# Side-chain changes in a minibinder against Bacillus subtilis YkkA

The target is YkkA, an uncharacterized protein from Bacillus subtilis. The site is a mostly helical surface that mixes aromatic, polar and charged residues, and a 65-residue minibinder meets it with two helices.

Target sequence: MKDLSIRNDMAPTVSLLYSAVEENSLRLASIVSHMTHSELYYKGRCQTKNSTAQLLHHITNVDIRWVWRIKENRIPDHIEQAYGPMTDESGRLPEPVNQPDLDELLKRHQHVVEKLKSVCFTLTENALNQPLSFEGDTATIRWGIWHMADHNRYHQAHIEALKKEWKQDVAKYER

Starting binder sequence: MSERALRRVARSLVEDEGDDFDSAEEMAAELLYLLVFVGGEVDKTEESVSKMYRRILRFIEEELA

The binder's first helix lies along target Trp68, Arg74, Asp77, His78 and Gln81, and its second faces target Ala82, Tyr83, Arg108 and His111. All structures and binding outcomes described here are computational predictions for this interface, not measurements. Each candidate is built from and compared with the working design, the best sequence up to that point.

## The two helical faces

The first candidate combines Glu30Arg and Leu31Tyr, and is predicted to reduce binding sharply. Binder Arg30 keeps a hydrogen bond to target His111 but loses the glutamate's salt bridge to target Lys115, while Tyr31 finds no stable partner. A positive charge near that lysine may be unfavorable, although neither change is tested alone.

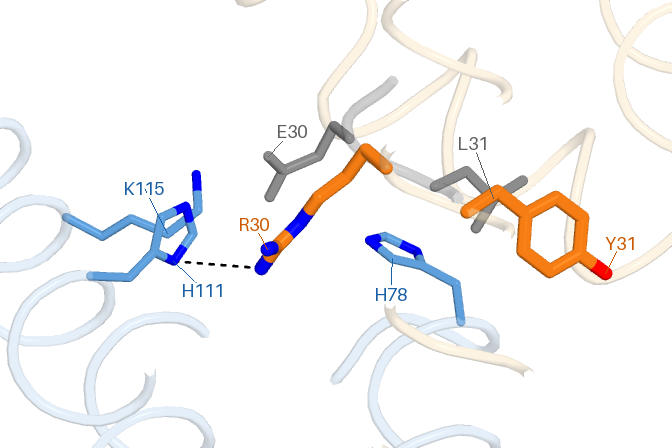
Glu30Arg and Leu31Tyr near target His78, His111 and Lys115, with old side chains in gray, new ones in orange and target residues in blue. Here and below, any dashes link polar atoms that lie close in one sampled model; a bond that most other predictions lack is treated as absent in the text.

With Phe37Tyr and Gly39Ala, the modelled hold on the target is about the same. Binder residue 37 hydrogen bonds to target Arg108 through its backbone, which either aromatic residue can do. Ala39 adds a methyl group against target Ala82, but the pair brings no net benefit and is not kept.

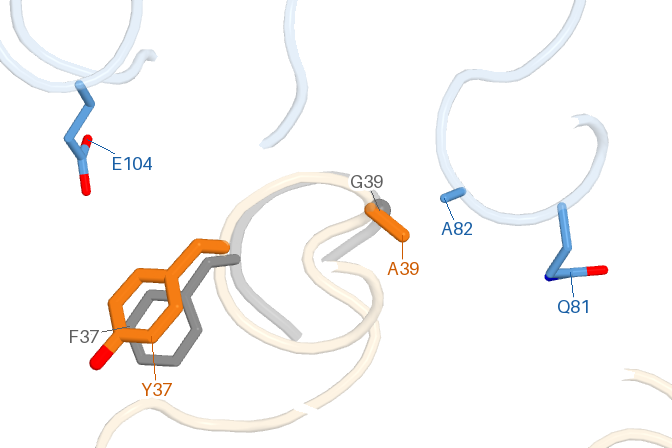
Gly39Ala and Phe37Tyr with target Gln81, Ala82 and Glu104.

The binder with Glu17Val and Glu30Tyr is expected to bind far less avidly than the working design. Binder Glu17 rests against target Trp68 and His78, hydrogen bonds to His78 and pairs with Lys115. Valine retains only the Trp68 contact, and Tyr30 merely grazes target His111. Removing both acidic partners of Lys115 plausibly contributes to the loss.

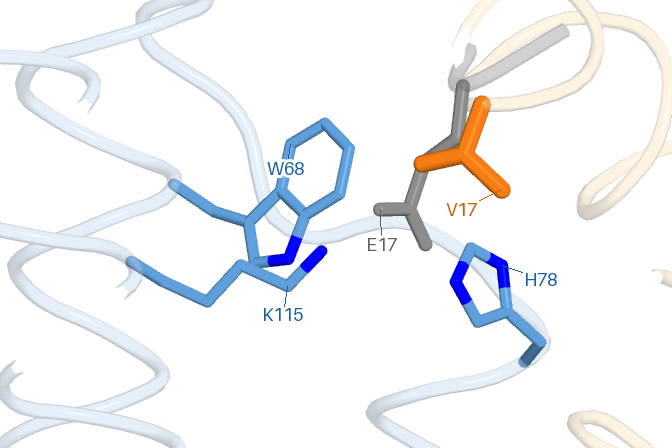
Glu17Val with target Trp68, His78 and Lys115.

For the Met1Tyr and Leu34Trp candidate, the predicted interface binds much worse. Binder Tyr1 adds a hydrogen bond to target Gln81. Where Leu34 touches target Ala82 and Tyr83, tryptophan spreads across Ile64, His78, Ile79, Tyr83 and His111. However, binder Ser12 loses its contacts with target Asp77, suggesting that added bulk disturbs the seating of the first helix.

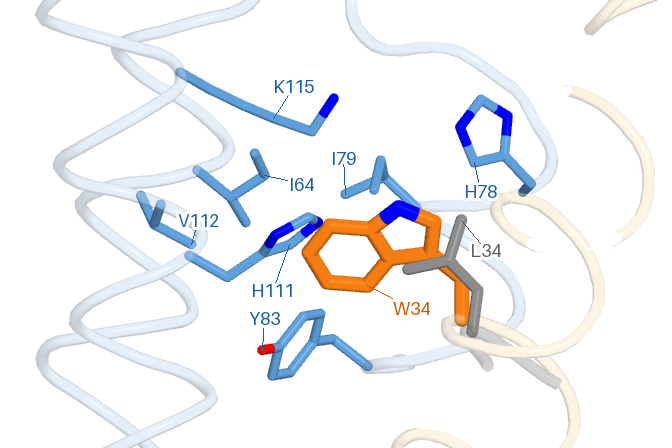
Leu34Trp among target Ile64, His78, Ile79, Tyr83 and His111.

Val9Ile together with Val38Ile is predicted to enhance binding. Each adds one carbon while preserving a branched, nonpolar shape. Binder Ile9 keeps target His78 and Gln81 and reaches Asp77, while Ile38 keeps target Tyr83 and Arg108 and reaches Ala82. Binder Tyr33 also gains hydrogen bonds to target Glu104 and Arg108, although Glu30 loses its links to target His111 and Lys115. Both changes enter the working design.

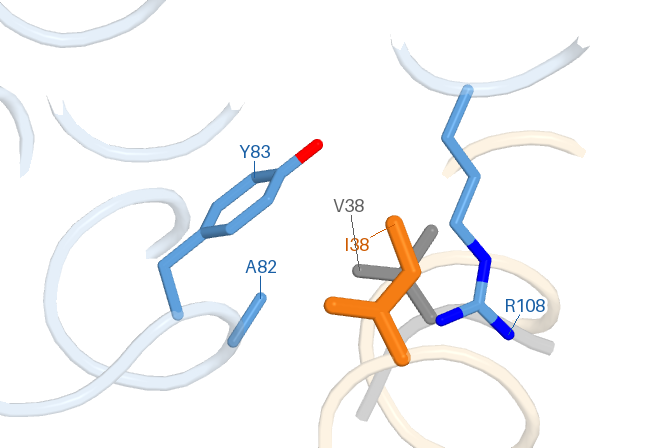
Val38Ile with target Ala82, Tyr83 and Arg108.

## Around target Glu104 and Arg108

Met1Tyr and Tyr33Thr make the modelled hold much looser. Binder Thr33 appears too short to replace the tyrosine's hydrogen bonds to target Glu104 and Arg108, and makes no lasting contact. At the binder's N-terminus, Tyr1 only brushes target Gln81, against which methionine packs. Either change could contribute.

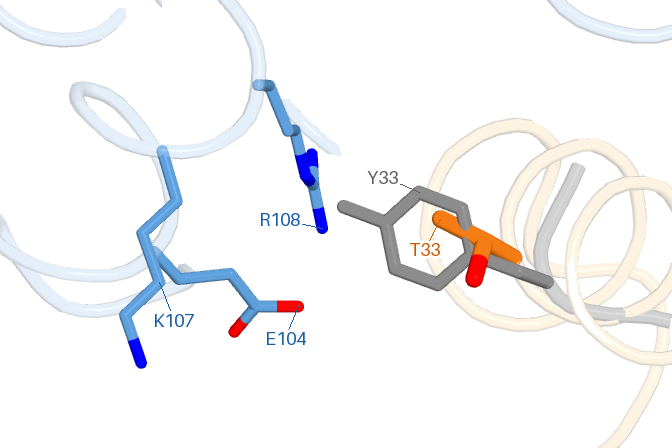
Tyr33Thr with target Glu104, Lys107 and Arg108.

With Tyr33Trp alone, the binder is expected to bind less avidly. Tryptophan still hydrogen bonds to target Glu104 and lies against Arg108 and His111, but the hydrogen bond to Arg108 disappears. A tyrosine hydroxyl can both donate and accept hydrogen bonds, whereas the indole nitrogen only donates, which may explain the preference.

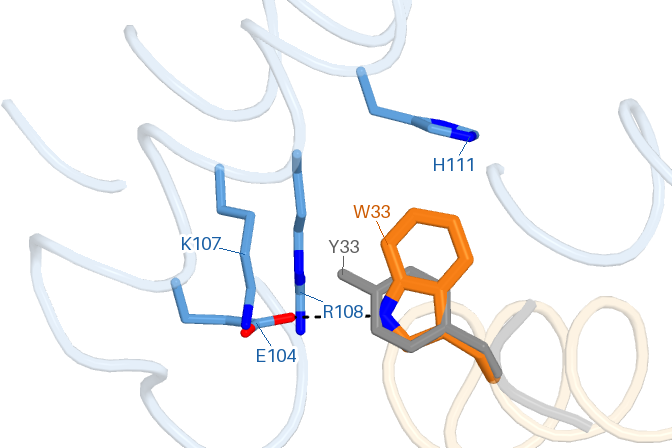
Tyr33Trp with target Glu104, Lys107, Arg108 and His111.

For Phe37Gln, the computed interface binds worse. The backbone hydrogen bond to target Arg108 survives, but binder Arg8 loses its salt bridge to target Asp77, Tyr33 its bond to Arg108, and Leu35 its packing against target Gln81. Since tyrosine appears tolerated at position 37, an aromatic ring there may support the interface indirectly.

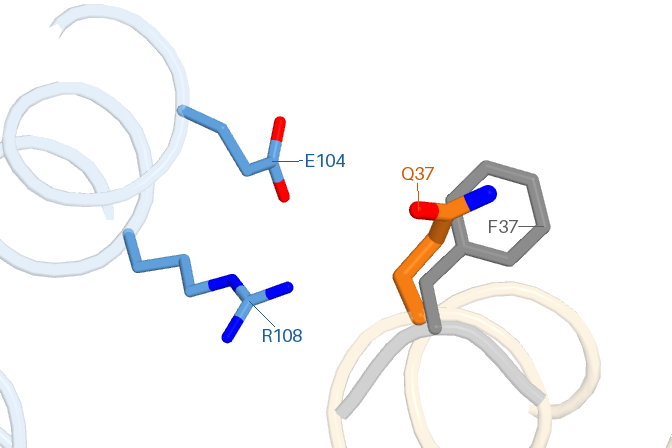
Phe37Gln with target Glu104 and Arg108.

## Around target Trp68 and Arg74

The candidate carrying Glu17Leu and Glu41Gln is predicted to reduce binding severely. In the working design, binder Glu17 engages target Trp68, His78 and Lys115, and the loop residue Glu41 hydrogen bonds to target Gln81. With both charges removed, the binder cannot be placed reliably on the target, so no new contacts can be interpreted.

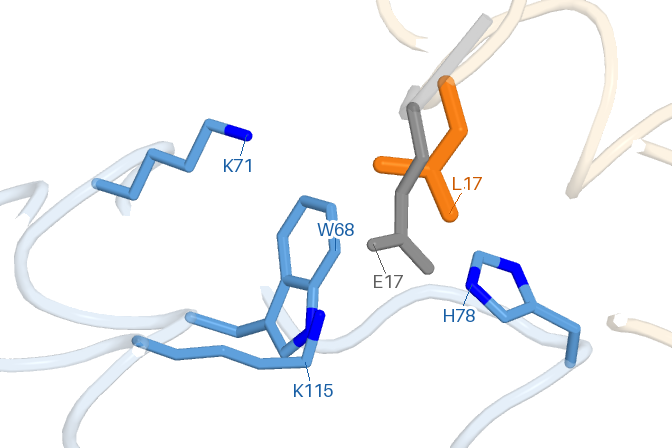
Glu17Leu with target Trp68, Lys71, His78 and Lys115.

Glu15Arg makes the modelled hold tighter. The original glutamate, on the binder's first helix, has no consistent target contact, and the arginine sits close to target Arg74. Like charges ordinarily repel, so the contacts do not explain the gain. Arg15 is carried forward.

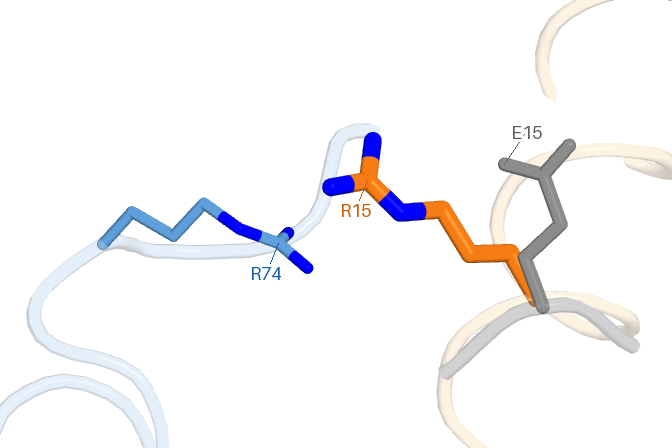
Glu15Arg with target Arg74.

The binder with Asp16Phe and Gly39Trp is expected to bind far less avidly. Binder Phe16 covers target Trp68, Glu72, Arg74 and Pro76 but cannot reproduce the aspartate's salt bridge to Arg74. Trp39 sets a large ring against target Gln81 and Ala82, where glycine makes little contact. Binder Ile9 and Ser12 both stop packing against target Asp77, so the added bulk may also shift the first helix.

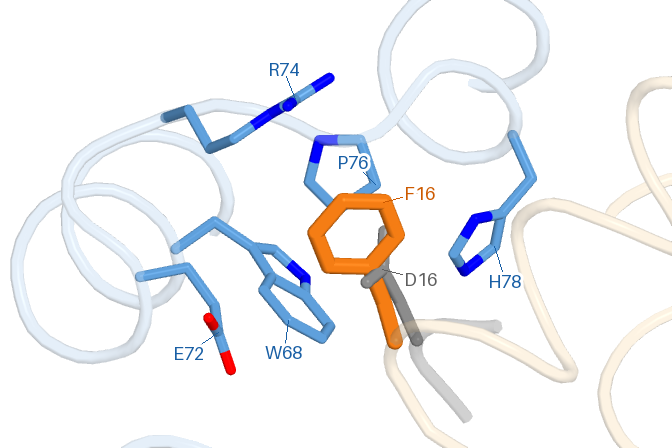
Asp16Phe with target Trp68, Glu72, Arg74 and Pro76.

For Asp16Ile alone, the predicted interface binds worse. Isoleucine preserves packing with target Trp68 and Pro76 and adds Glu72, but the Arg74 salt bridge is again missing. Both nonpolar replacements suggest that the charge at binder position 16 is worth more than extra contact surface.

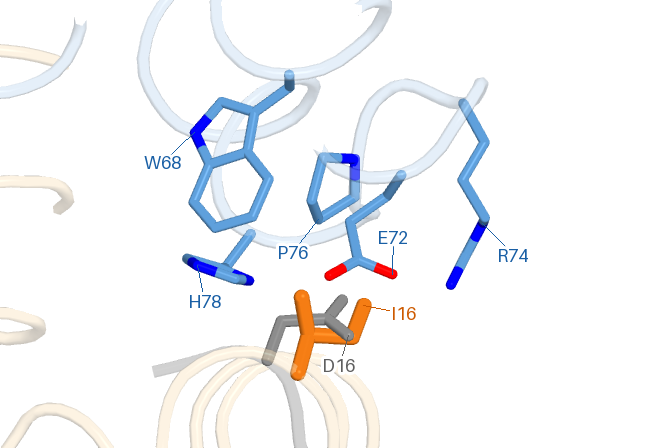
Asp16Ile with target Trp68, Glu72, Arg74 and Pro76.

## Around target Tyr83 and Arg108

Asp20Glu combined with the reversion Ile38Val is predicted to leave binding about unchanged. Binder Asp20 scarcely reaches target Lys71, whereas the longer glutamate forms salt bridges with Lys71 and Lys115. Val38 touches target Ala82, Tyr83 and Arg108, as isoleucine does. The changes may each be neutral or may offset one another, and neither is kept.

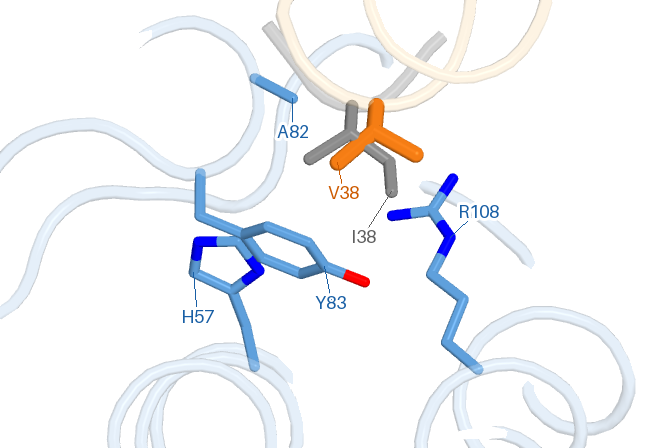
Ile38Val with target His57, Ala82, Tyr83 and Arg108.

Tyr33Trp, now made in the design containing Arg15, loosens the modelled hold. As before, tryptophan keeps the hydrogen bond to target Glu104 and exchanges the one to Arg108 for packing against Arg108 and His111. The preference for tyrosine therefore holds in both backgrounds.

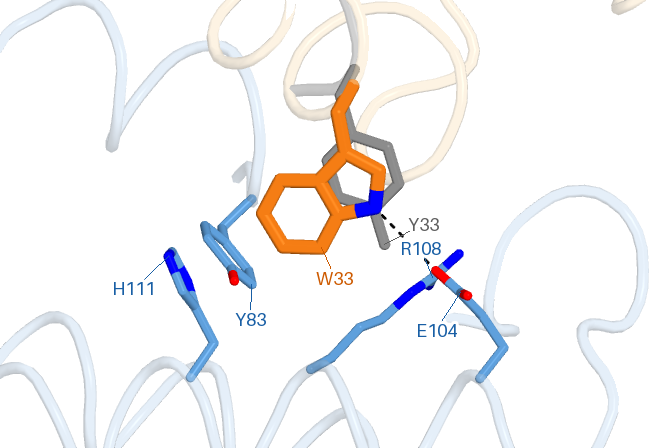
Tyr33Trp with target Tyr83, Glu104, Arg108 and His111.

With Leu31Tyr and Ile38Trp, the binder is expected to bind much less avidly. Binder Tyr31 settles against target His78, and Trp38 leaves target Ala82 while extending to His57, Thr60 and Leu105, with a hydrogen bond to His57. Meanwhile, hydrogen bonds from binder Leu13 to target His78 and from binder Tyr33 to target Glu104 are lost. The larger rings seem to gain contacts at the expense of established ones.

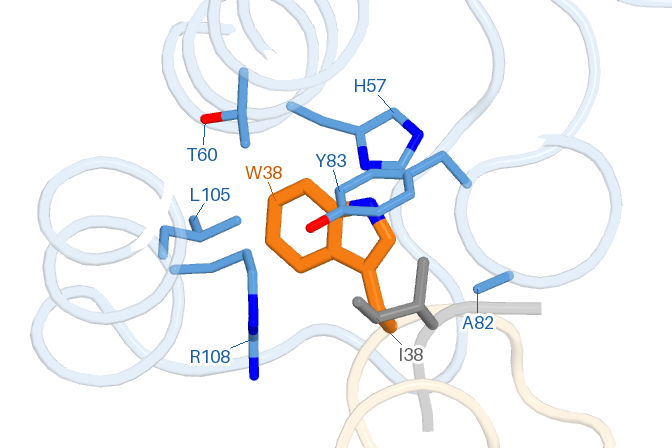
Ile38Trp among target His57, Thr60, Tyr83, Leu105 and Arg108.

## Along the target helix from Asp77 to Tyr83

For the Ala5Lys and Leu13Phe candidate, the computed interface binds slightly better. Binder Lys5 hydrogen bonds to target Gln81, which alanine does not reach. Phe13 still lies against target His78, though without the leucine's backbone hydrogen bond. The small gain cannot be assigned to either change, and both join the working design.

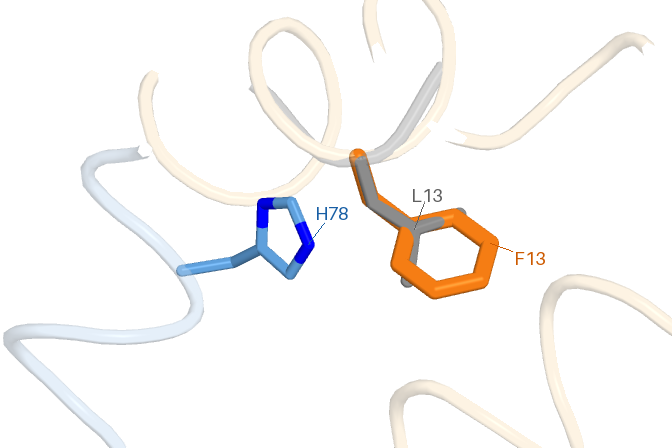
Leu13Phe with target His78.

Met1Thr with Ile9Tyr is predicted to reduce binding. Binder Tyr9 keeps the packing against target Asp77, His78 and Gln81 and adds a hydrogen bond to Gln81. However, Thr1 loses the methionine's contact with that glutamine, and binder Lys5 loses its bond to it. The tyrosine may simply displace an existing partner.

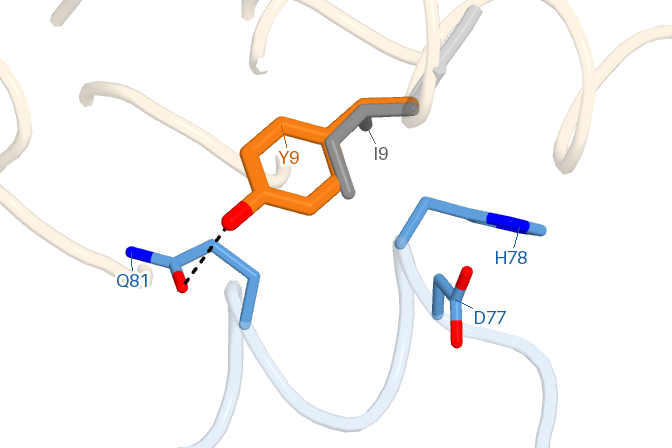
Ile9Tyr with target Asp77, His78 and Gln81.

Arg15Trp and Ile38Tyr make the modelled hold far looser. Binder Trp15 removes the like charge beside target Arg74 but forms no persistent contact. Tyr38 adds target His57 to the isoleucine's partners, while binder Tyr33 loses its bond to target Arg108 and Leu34 leaves target Ala82. As with tryptophan, a large ring at position 38 may crowd its neighbors.

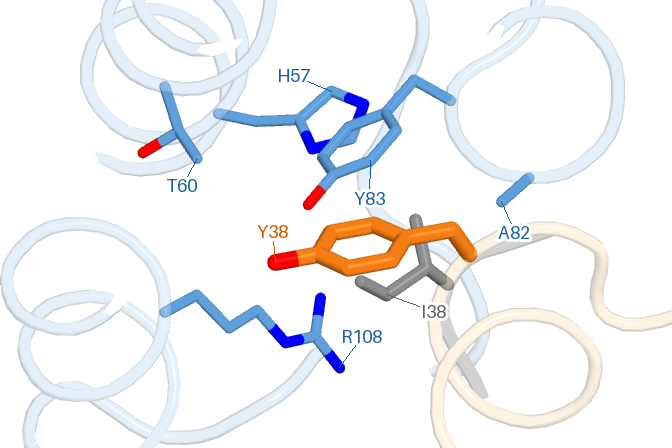
Ile38Tyr with target His57, Ala82, Tyr83 and Arg108.

The binder with Phe13Leu and Arg15Trp is expected to bind less avidly. Binder Leu13 recovers its backbone hydrogen bond to target His78, and Trp15 again stays clear of the target. The contacts offer little explanation, but the result agrees with the earlier gains of candidates introducing Arg15 and Phe13.

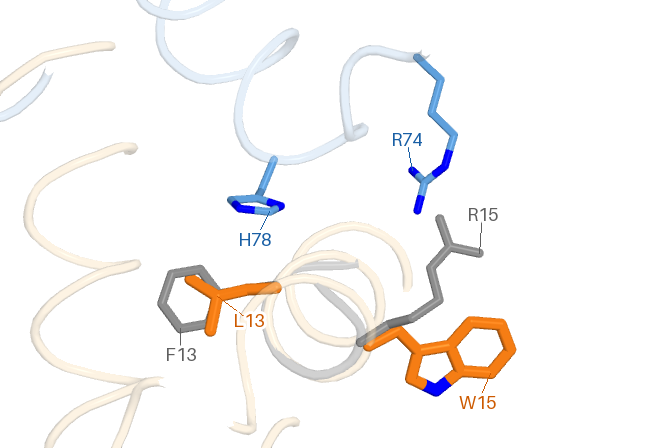
Phe13Leu and Arg15Trp with target Arg74 and His78.

## The complete interface

The best design carries Ala5Lys, Val9Ile, Leu13Phe, Glu15Arg and Val38Ile. It is predicted to bind far better than the starting binder, and its interface is modelled with confidence.

Final binder sequence: MSERKLRRIARSFVRDEGDDFDSAEEMAAELLYLLVFIGGEVDKTEESVSKMYRRILRFIEEELA

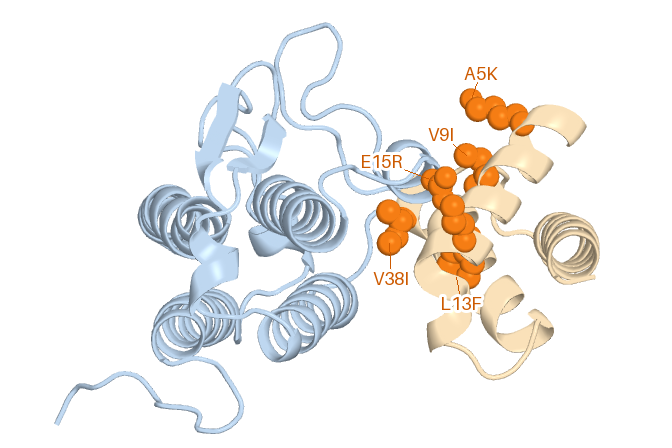
The whole final complex, with the target in pale blue, the binder in pale orange and side chains that differ from the start as orange spheres.

On the binder's first helix, the predictions favor acidic residues at positions 16 and 17, paired with target Arg74 and Lys115, although position 17 is only changed alongside other positions. The target's Asp77, His78 and Gln81 are best served by nonpolar packing from binder Ile9 and Phe13, with polar contacts from Lys5, Arg8 and Ser12. Arginine is favored at binder position 15 for reasons the contacts do not reveal.

On the second helix, the predictions favor tyrosine at position 33 to bridge target Glu104 and Arg108, an aromatic ring at 37, and moderately sized aliphatic side chains at 34 and 38 beside target Ala82 and Tyr83. They disfavor candidates that replace the first helix's salt-bridging acids with nonpolar residues or put large rings at positions 31, 34, 38 or 39, even when those rings touch more of the target.